Target, a LURP-one-related family protein from Bacteroidota: MKIQCTDKKTFELIDGSEKLGHITYDGLFSYSANAVIGKDNYKITPKGIFSSTISVTKDEIEVANLQMNWKGHIIISFPDGKNFILKTTGTFQDKYVLEDENHQKLMLLNPDFNWSKFSYNYDISYDNKQKDILLILLTTYAANYYIAAMSGQM

Starting minibinder: MTPKEFIEEVLEEMKELFPSKRSITEEAIQALEDGDYETLLDLVDQAGVASYIISRVALVIRYEIANN

Predicted starting complex, target first:
């Protein structure tokens, strides 16, 4: 399973030959995006100019949010009370791990820069037989957000 | 598209979208044309546009510096 960038704004989730969904950013400089899974469209929208909180809506109803904590981790939260934590990992802190609240590793995103598209692909290790496509796409958005935040703070 | 063409495309769009950054962006475009990638990286950092596309521009610039 992998994320493949198709252009500078679009990221597709692929499992073998099957496209499971995608993210498209609203513009090259935008943090706003849409996640699409079949006929379902999810709008990803930053809240406020200086807010580190990102709302995910379907039909204007919030179905998740993303928030960076003081440790630089990104928390993905759902209305049923489930929370997931994205952090960096690896010897060079160059990979992304998603954990549950008990620190159980759920997926690993290994970024690989695509020199034809000038964007990142991700190899995904996902250990759940039941694929949560929205969670995978939001985790990808969170990894992209982390990369963007680290470049702007140098 | 080449690394230079990618960087130029992003800088031209940055110039259009961020009028307050026009002067520093024009300096960055000139540094790119001169092949002065170290000055280019400094100017991109000074412009202070935090975005996913700028992180990728910075990575490409650093790669060009390392391979000169």
């Amino acid at each position: 399973m992998k994320i493949q960038c198709t252009d500078k704004k679009t990221f597709e989730l692929i499992d073998g030959s099957e496209k499971l969904g995608h993210i498209t950013y609203d513009g090259l400089f935008s943090y706003s995006a849409n996640a699409v899974i079949g006929k379902d469209n999810y709008k990803i929208t930053p809240k406020g100019i200086f807010s580190s909180t990102i709302s995910v809506t379907k039909d204007e109803i919030e179905v998740a949010n993303l928030q960076m904590n003081w440790k630089g981790h990104i928390i993905i939260s759902f209305p049923d009370g489930k929370n997931f934590i994205l952090k960096t990992t690896g010897t060079f802190q160059d990979k992304y791990v998603l954990e549950d609240e008990n620190h159980q590793k759920l997926m690993l995103l290994n970024p690989d820069f695509n020199w034809s598209k000038f964007s990142y692909n991700y190899d995904i290790s996902y250990d759940n037989k039941q694929k949560d496509i929205l969670l995978i796409l939001l985790t990808t958005y969170a990894a992209n957000y982390y990369i963007a935040a680290m470049s702007g703070q140098m | 598209m080449t690394p230079k063409e990618f960087i130029e495309e992003v800088l031209e769009e940055m110039k259009e979208l961020f009028p307050s950054k026009r002067s520093i962006t024009e300096e960055a475009i000139q540094a790119l044309e001169d092949g002065d990638y170290e000055t280019l990286l400094d100017l991109v950092d000074q412009a202070g546009v935090a975005s996913y596309i700028i992180s990728r521009v910075a990575l490409v610039i650093r790669y060009e510096i390392a391979n000169n």

All structures and outcomes described here were computed, and none was measured in an experiment.

## Variant 1: Tyr52→Gln

The binder's Tyr52, in helix 4, lay against target Phe11, Tyr120, Asn144 and Ile147 and hydrogen-bonded to Asn144. With Tyr52→Gln included, the binder was predicted to fall far short of the starting design. No reliable bound arrangement emerged. Glutamine can still form hydrogen bonds, so the likely cost was the aromatic ring, whose broad face suited this largely nonpolar patch.

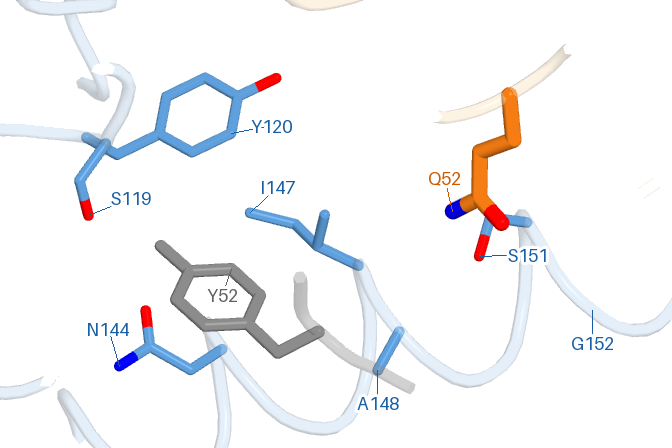
Tyr52→Gln, laid onto the earlier design's pose near target Tyr120, Asn144 and Ile147, with the old side chain gray, the new one orange and target residues blue. Throughout, dashed lines are the polar contacts of just the one model drawn; the text counts only contacts that most of the models share.

## Variant 2: Phe18→Leu + Arg56→Gln + Tyr63→Leu

The binder's loop residue Phe18 touched target Phe29, and its Tyr63, in helix 4, touched target Trp115. Binder Arg56 met target Phe113 and Ser119, hydrogen-bonding to Ser119 and to the backbone of Lys8 and Phe118. With the three mutations, predicted binding weakened sharply, and the starting design stayed ahead. The variant could not be placed on the target with confidence. Smaller side chains may have left the target's aromatic residues poorly covered, but no single mutation could be blamed.

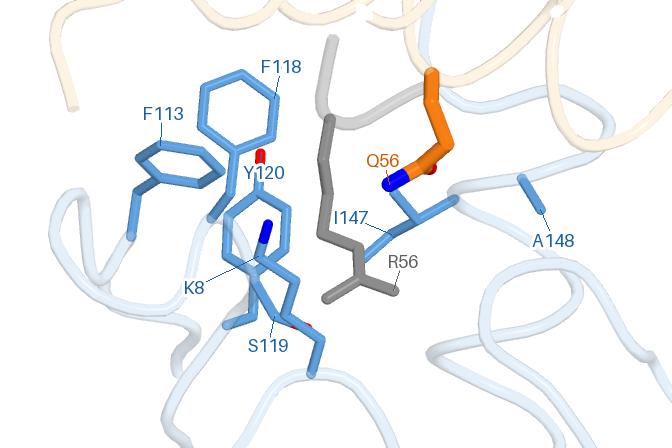
Arg56→Gln among target Lys8, Phe113, Phe118, Ser119 and Tyr120.

## Variant 3: Ala58→Lys

Ala58, in the binder's helix 4, had no consistent contact with the target. After Ala58→Lys, the binder was predicted to hold on far more tightly than the starting design. Lysine hydrogen-bonded to the backbone of target Ser151, and probably helped by extending the interface to a carbonyl beyond alanine's reach. This became the best design so far, and Lys58 was carried forward.

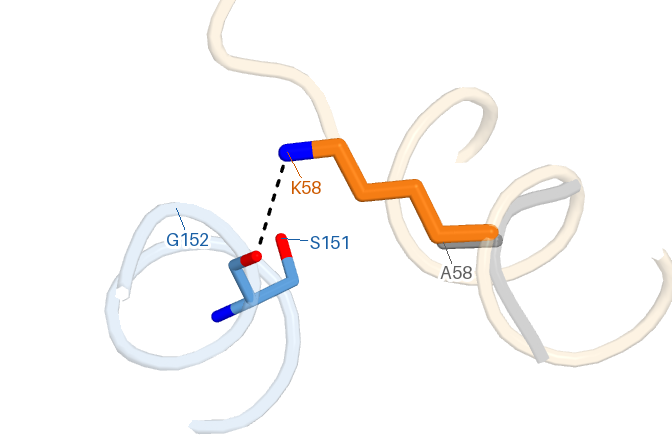
Ala58→Lys beside target Ser151 and Gly152.

## Variant 4: Ser51→Tyr

Binder Ser51, in the loop before helix 4, rested against target Phe29. The Ser51→Tyr variant's affinity was estimated to be close to that of the best design so far. Tyrosine kept that contact and also reached target Ser30 and Tyr31. The loop apparently had room for a ring here, but the added contact brought no clear benefit, and serine stayed.

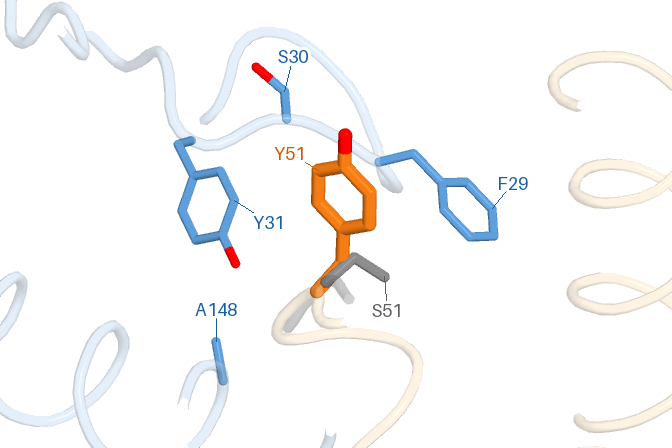
Ser51→Tyr with target Phe29, Ser30 and Tyr31.

## Variant 5: Leu17→Glu + Ala50→Asn + Arg56→Ile

Binder Leu17, in helix 1, touched target Phe29, and the backbone of loop residue Ala50 hydrogen-bonded to target Tyr31. Binder Arg56 lay against target Phe113, Ser119 and Tyr120, with its hydrogen bonds as before. Against the best design so far, the combination came out stronger in predicted binding, and all three mutations were carried forward.

Glu17 and Asn50 kept their predecessors' contacts, while Ile56 gave up arginine's hydrogen bonds and sat against target Phe113, Phe118 and Tyr120. Binder Tyr52 exchanged its hydrogen bond to target Asn144 for bonds to Ser119 and the Tyr120 backbone, and binder Ser55 gained one to the backbone of target Ile147. A compact hydrophobic residue at 56 plausibly suited its aromatic neighbors, though the gain could be credited only to the set.

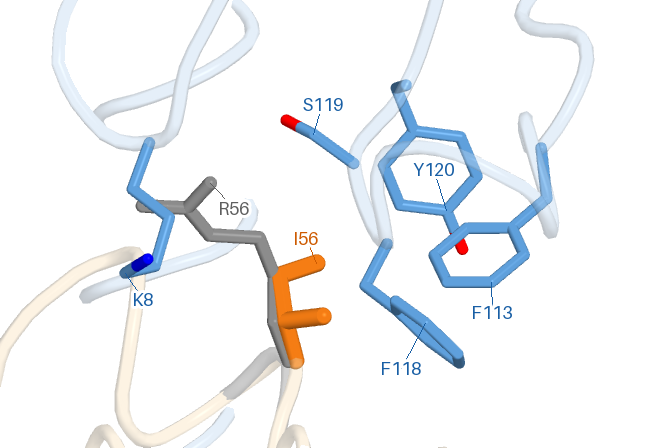
Arg56→Ile near target Phe113, Phe118, Ser119 and Tyr120.

## Variant 6: Met1→Phe + Phe6→Tyr + Glu13→Tyr

The binder's Met1 touched target Phe118. In its first helix, Phe6 met target Lys8 and Phe118, and Glu13 met target Leu28 and Phe29. As long as these mutations were included, the binder was expected to underperform the best design so far by a wide margin.

Phe1 and Tyr13 kept the old partners, but Tyr6 no longer touched Lys8. Binder Ser55 picked up target Ala148, while binder Asn50 lost its bond to target Tyr31 and binder Tyr52 lost its packing against target Tyr120 and Ile147. These distant changes suggested that the bulkier residues had shifted the whole binder. None was kept.

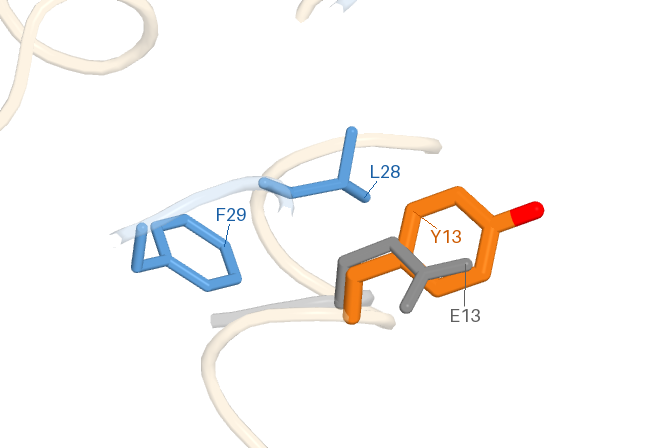
Glu13→Tyr next to target Leu28 and Phe29.

## Variant 7: Phe6→Tyr + Ser51→Ile + Tyr52→Phe

Binder Phe6 contacted target Lys8 and Phe118, and binder Ser51 contacted target Phe29. Binder Tyr52 occupied its patch and hydrogen-bonded to target Ser119 and the Tyr120 backbone. With these mutations, modelled binding weakened greatly, and the set was dropped.

Tyr6 again lost Lys8, Ile51 added target Tyr31, and Phe52 kept the ring's packing without the hydrogen bonds. Binder Ser55 also lost its bonds to target Ile147 and Ser151, and binder Glu13 left target Leu28. Removing a hydroxyl at 52 and adding one at 6 were both plausible costs, but neither was tested alone.

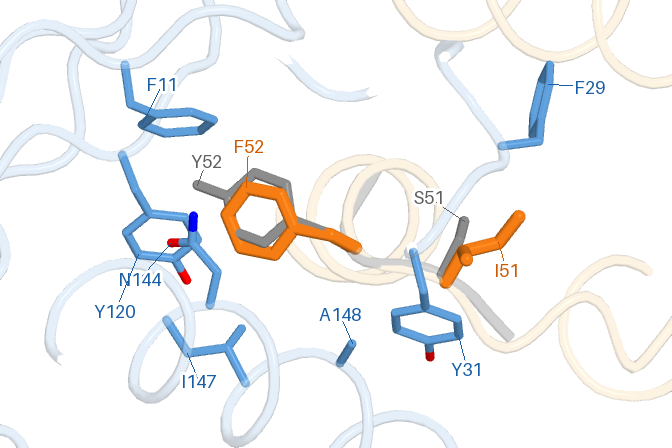
Tyr52→Phe + Ser51→Ile with target Phe11, Phe29, Tyr31, Tyr120, Asn144 and Ile147.

## Variant 8: Phe6→Gln

Here binder Phe6, which lay against target Lys8 and Phe118, changed alone. After Phe6→Gln, the binder was predicted to grip the target more loosely than the best design so far did. Glutamine still touched Phe118 and hydrogen-bonded to target Lys8 and the Ser116 backbone. However, binder Met1 and Pro3 came away from Phe118, and the backbone bond to target Tyr31 passed from binder Asn50 to Ser51. The new polar contacts apparently did not make up for the ring's hydrophobic packing.

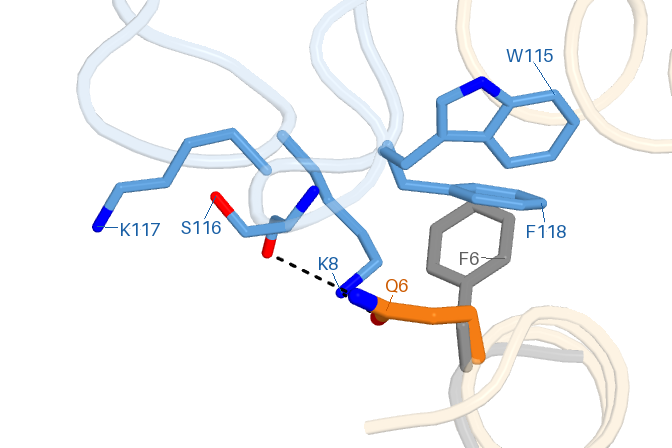
Phe6→Gln among target Lys8, Trp115, Ser116 and Phe118.

## Variant 9: Phe6→Arg

The same binder ring, in contact with target Lys8 and Phe118, was replaced by a long cationic side chain. The Phe6→Arg variant's affinity was estimated to be far lower than that of the best design so far. Arginine touched target Ser116 and Phe118 and bonded to the Ser116 backbone. Despite some new contacts in helix 4, binder Met1 and Pro3 again left Phe118, and binder Asn50 lost its bond to target Tyr31. A positive charge near target Lys8 may have compounded the loss of the ring. Phe6 stayed.

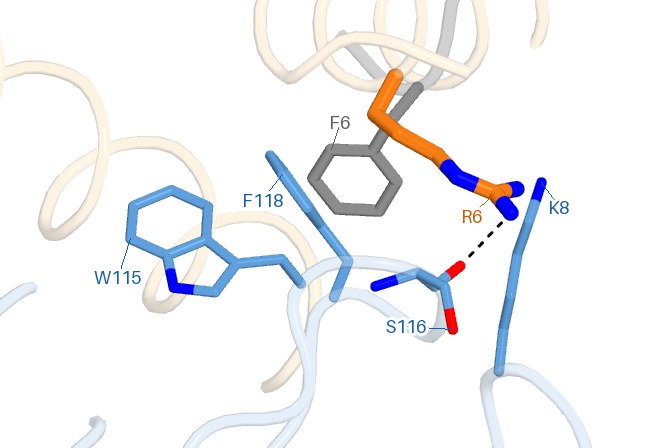
Phe6→Arg near target Lys8, Trp115, Ser116 and Phe118.

## Variant 10: Arg62→Val

Binder Arg62, in helix 4, only grazed target Met154. Compared with the best design so far, Arg62→Val was equivalent in predicted binding and was not kept. Valine's contact with Met154 was just as marginal. Binder Lys58 now reached that methionine, and binder Tyr52 lost its bond to target Ser119. Position 62 probably lay too near the rim to matter much.

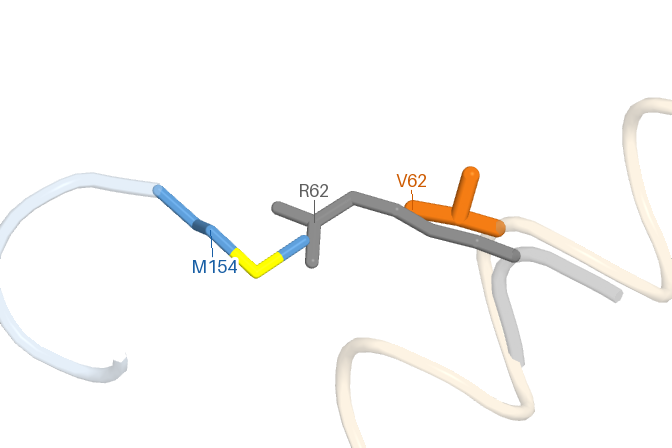
Arg62→Val and target Met154.

## Variant 11: Phe6→Arg + Val10→Trp + Ile56→Val

In the binder's helix 1, Phe6 touched target Lys8 and Phe118, and Val10 touched target Phe29. Binder Ile56 met target Phe113, Phe118 and Tyr120. With these mutations included, the binder was predicted to trail far behind the best design so far. Its placement was too uncertain to assign contacts. Phe6→Arg had been very costly alone and may have been enough, so any effect of the bulky Trp10 or shorter Val56 remained unknown.

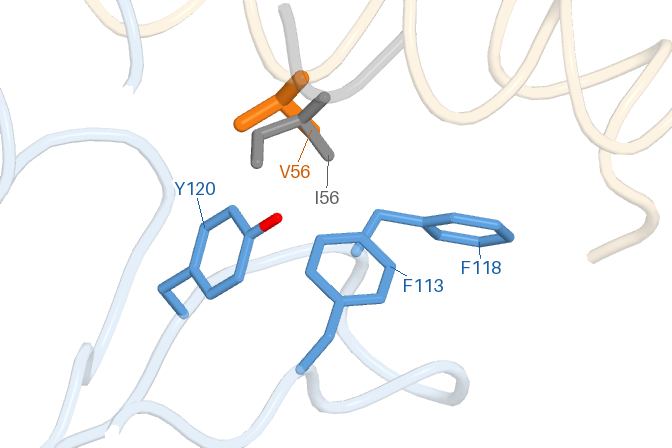
Ile56→Val with target Phe113, Phe118 and Tyr120.

## Variant 12: Ile53→Tyr + Ser55→Met + Leu59→Phe

Along the binder's helix 4, Ile53 touched target Lys8, Leu28 and Phe29, and Leu59 touched target Phe113, Trp115 and Tyr120. Binder Ser55 lay against target Ile147, bonding to its backbone and to Ser151. With all three enlarged, predicted binding held steady, and the set was not kept.

Tyr53 lost Phe29 but bonded to the Lys8 backbone, Met55 lay against Ile147 and Ser151 without hydrogen bonds, and Phe59 lost Tyr120. This face seemed to accept larger side chains, although gains and losses may have cancelled.

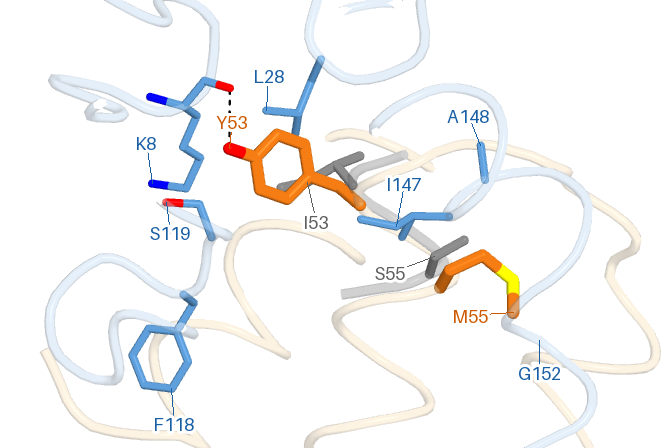
Ile53→Tyr + Ser55→Met near target Lys8, Leu28, Phe118 and Ile147.

## Variant 13: Ser55→Asn

Binder Ser55 faced a target helix, touching Ile147 and hydrogen-bonding to its backbone and to Ser151. After Ser55→Asn, the binder was expected to hold on more loosely than the best design so far. Asparagine left those partners, bonding to target Tyr31 and touching Ala148. Binder Asn50 lost its own bond to Tyr31, binder Tyr52 lost its bond to target Ser119, and binder Phe6 left target Lys8. The amide's new pairing may have pulled the neighboring loop out of position.

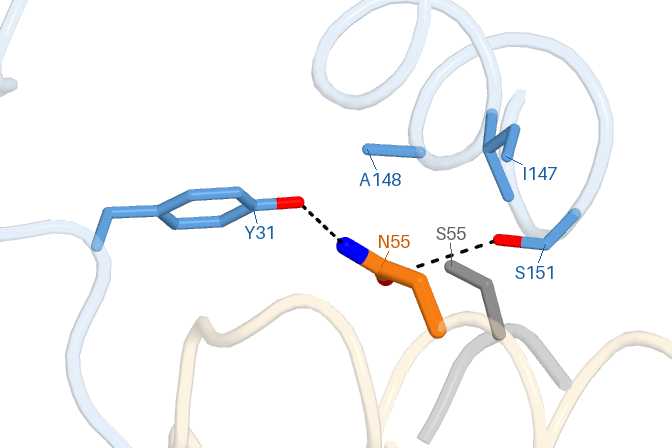
Ser55→Asn among target Tyr31, Ile147, Ala148 and Ser151.

## Variant 14: Ser55→Ala

This mutation removed the hydroxyl of binder Ser55, the residue bonded to target Ser151 and the Ile147 backbone. The Ser55→Ala variant's affinity was estimated to be higher than that of the best design so far, and Ala55 was carried forward. Alanine simply rested against Ile147, so the contacts alone did not explain the gain. Serine's bonds may not have repaid the cost of stripping water from its hydroxyl, and alanine also favors a helix.

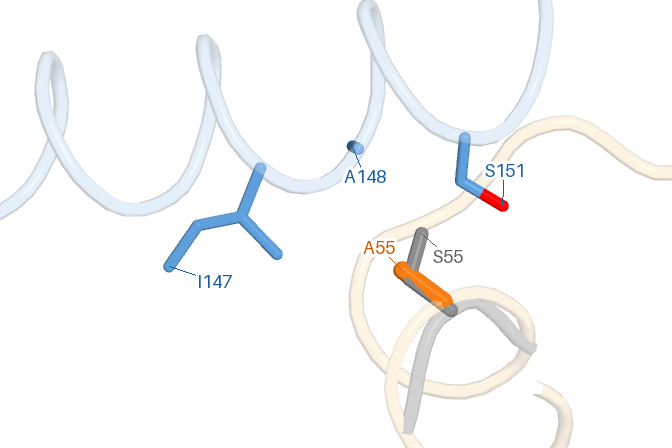
Ser55→Ala beside target Ile147, Ala148 and Ser151.

## Variant 15: Asp45→Tyr

Asp45, in the binder's helix 3, made only glancing contact with target Ser151. Set against the best design so far, Asp45→Tyr was predicted to bind about equally well and was not kept. Tyrosine reached target Gly152 and bonded to the Gln153 backbone, while binder Leu59 lost target Trp115. The peripheral contacts may have been worth little, or been offset by that loss.

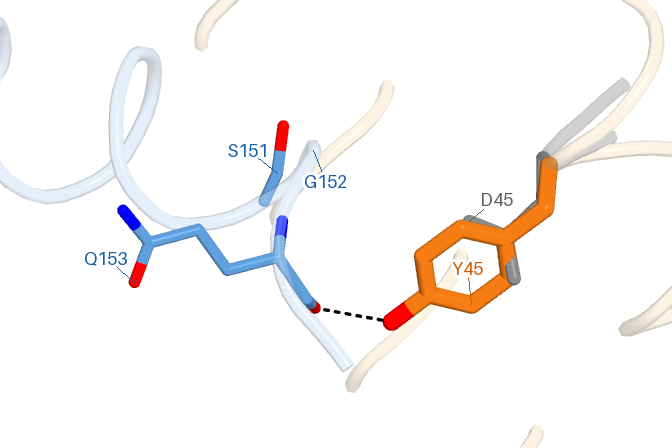
Asp45→Tyr with target Ser151, Gly152 and Gln153.

## Variant 16: Asn50→Pro

Binder Asn50, in the loop before helix 4, hydrogen-bonded through its backbone to target Tyr31. As long as Asn50→Pro was included, the binder was expected to do far worse than the best design so far. That bond survived, and binder Lys58 and Val60 gained packing against target Ser151 and Phe118, respectively. Binder Tyr52 lost its bond to target Ser119, and binder Leu59 lost target Trp115. Each loss had been tolerated in another variant, so the contacts did not readily explain the drop. Proline's rigid backbone may have strained the loop.

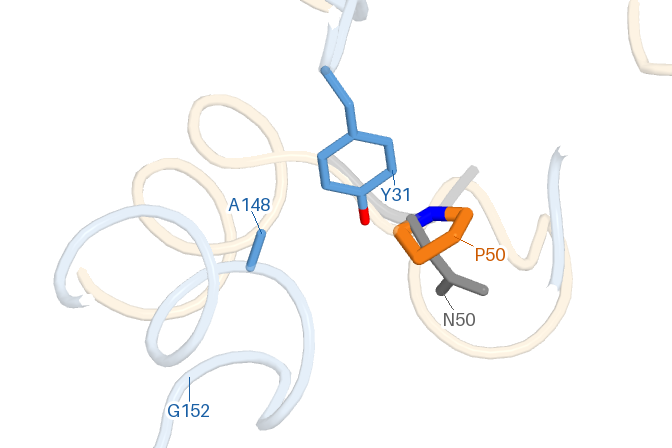
Asn50→Pro near target Tyr31, Ala148 and Gly152.

## The final design

The best design overall carried Leu17→Glu + Ala50→Asn + Ser55→Ala + Arg56→Ile + Ala58→Lys. It was predicted to bind far better than the start, with a confidently modelled interface.

Final sequence: MTPKEFIEEVLEEMKEEFPSKRSITEEAIQALEDGDYETLLDLVDQAGVNSYIIAIVKLVIRYEIANN

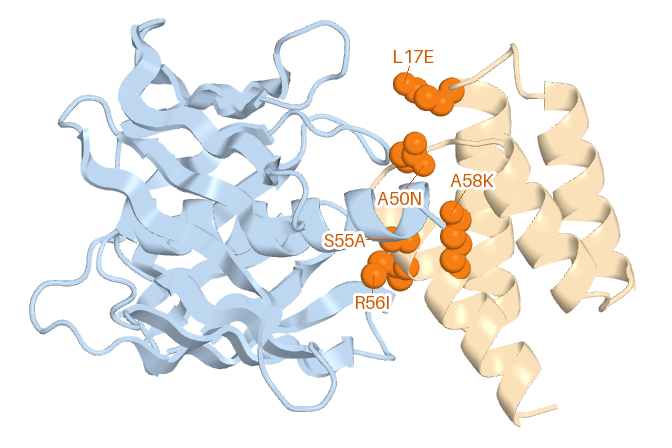
The final complex, with the target pale blue, the binder pale orange and side chains that differ from the start as orange spheres.

## What the target wants from a binder

The predictions favored a largely hydrophobic face laid over the target's aromatic residues. Binder Tyr52 was central, offering a ring to target Phe11, Tyr120 and Ile147 as well as hydrogen bonds. Binder Phe6, against target Lys8 and Phe118, also mattered, since every variant that replaced it fared worse. Binder Ile56, Leu59, Val60 and Tyr63 covered the patch around target Phe113 and Trp115, while binder Val10, Met14, Phe18, Ile53 and Ile54 gathered around target Phe29. No position in these two groups was changed alone.

The clearest single gains came from lysine at binder position 58, reaching the backbone of target Ser151, and alanine at 55, against target Ile147. Tyrosine at binder position 45 or 51 and valine at 62 made little difference. The predictions argued against glutamine or arginine at 6, glutamine at 52, asparagine at 55 and proline at 50, and more tentatively against tyrosine at 6 and phenylalanine at 52. They favored keeping the binder's aromatic anchors in place over trading them for new polar contacts.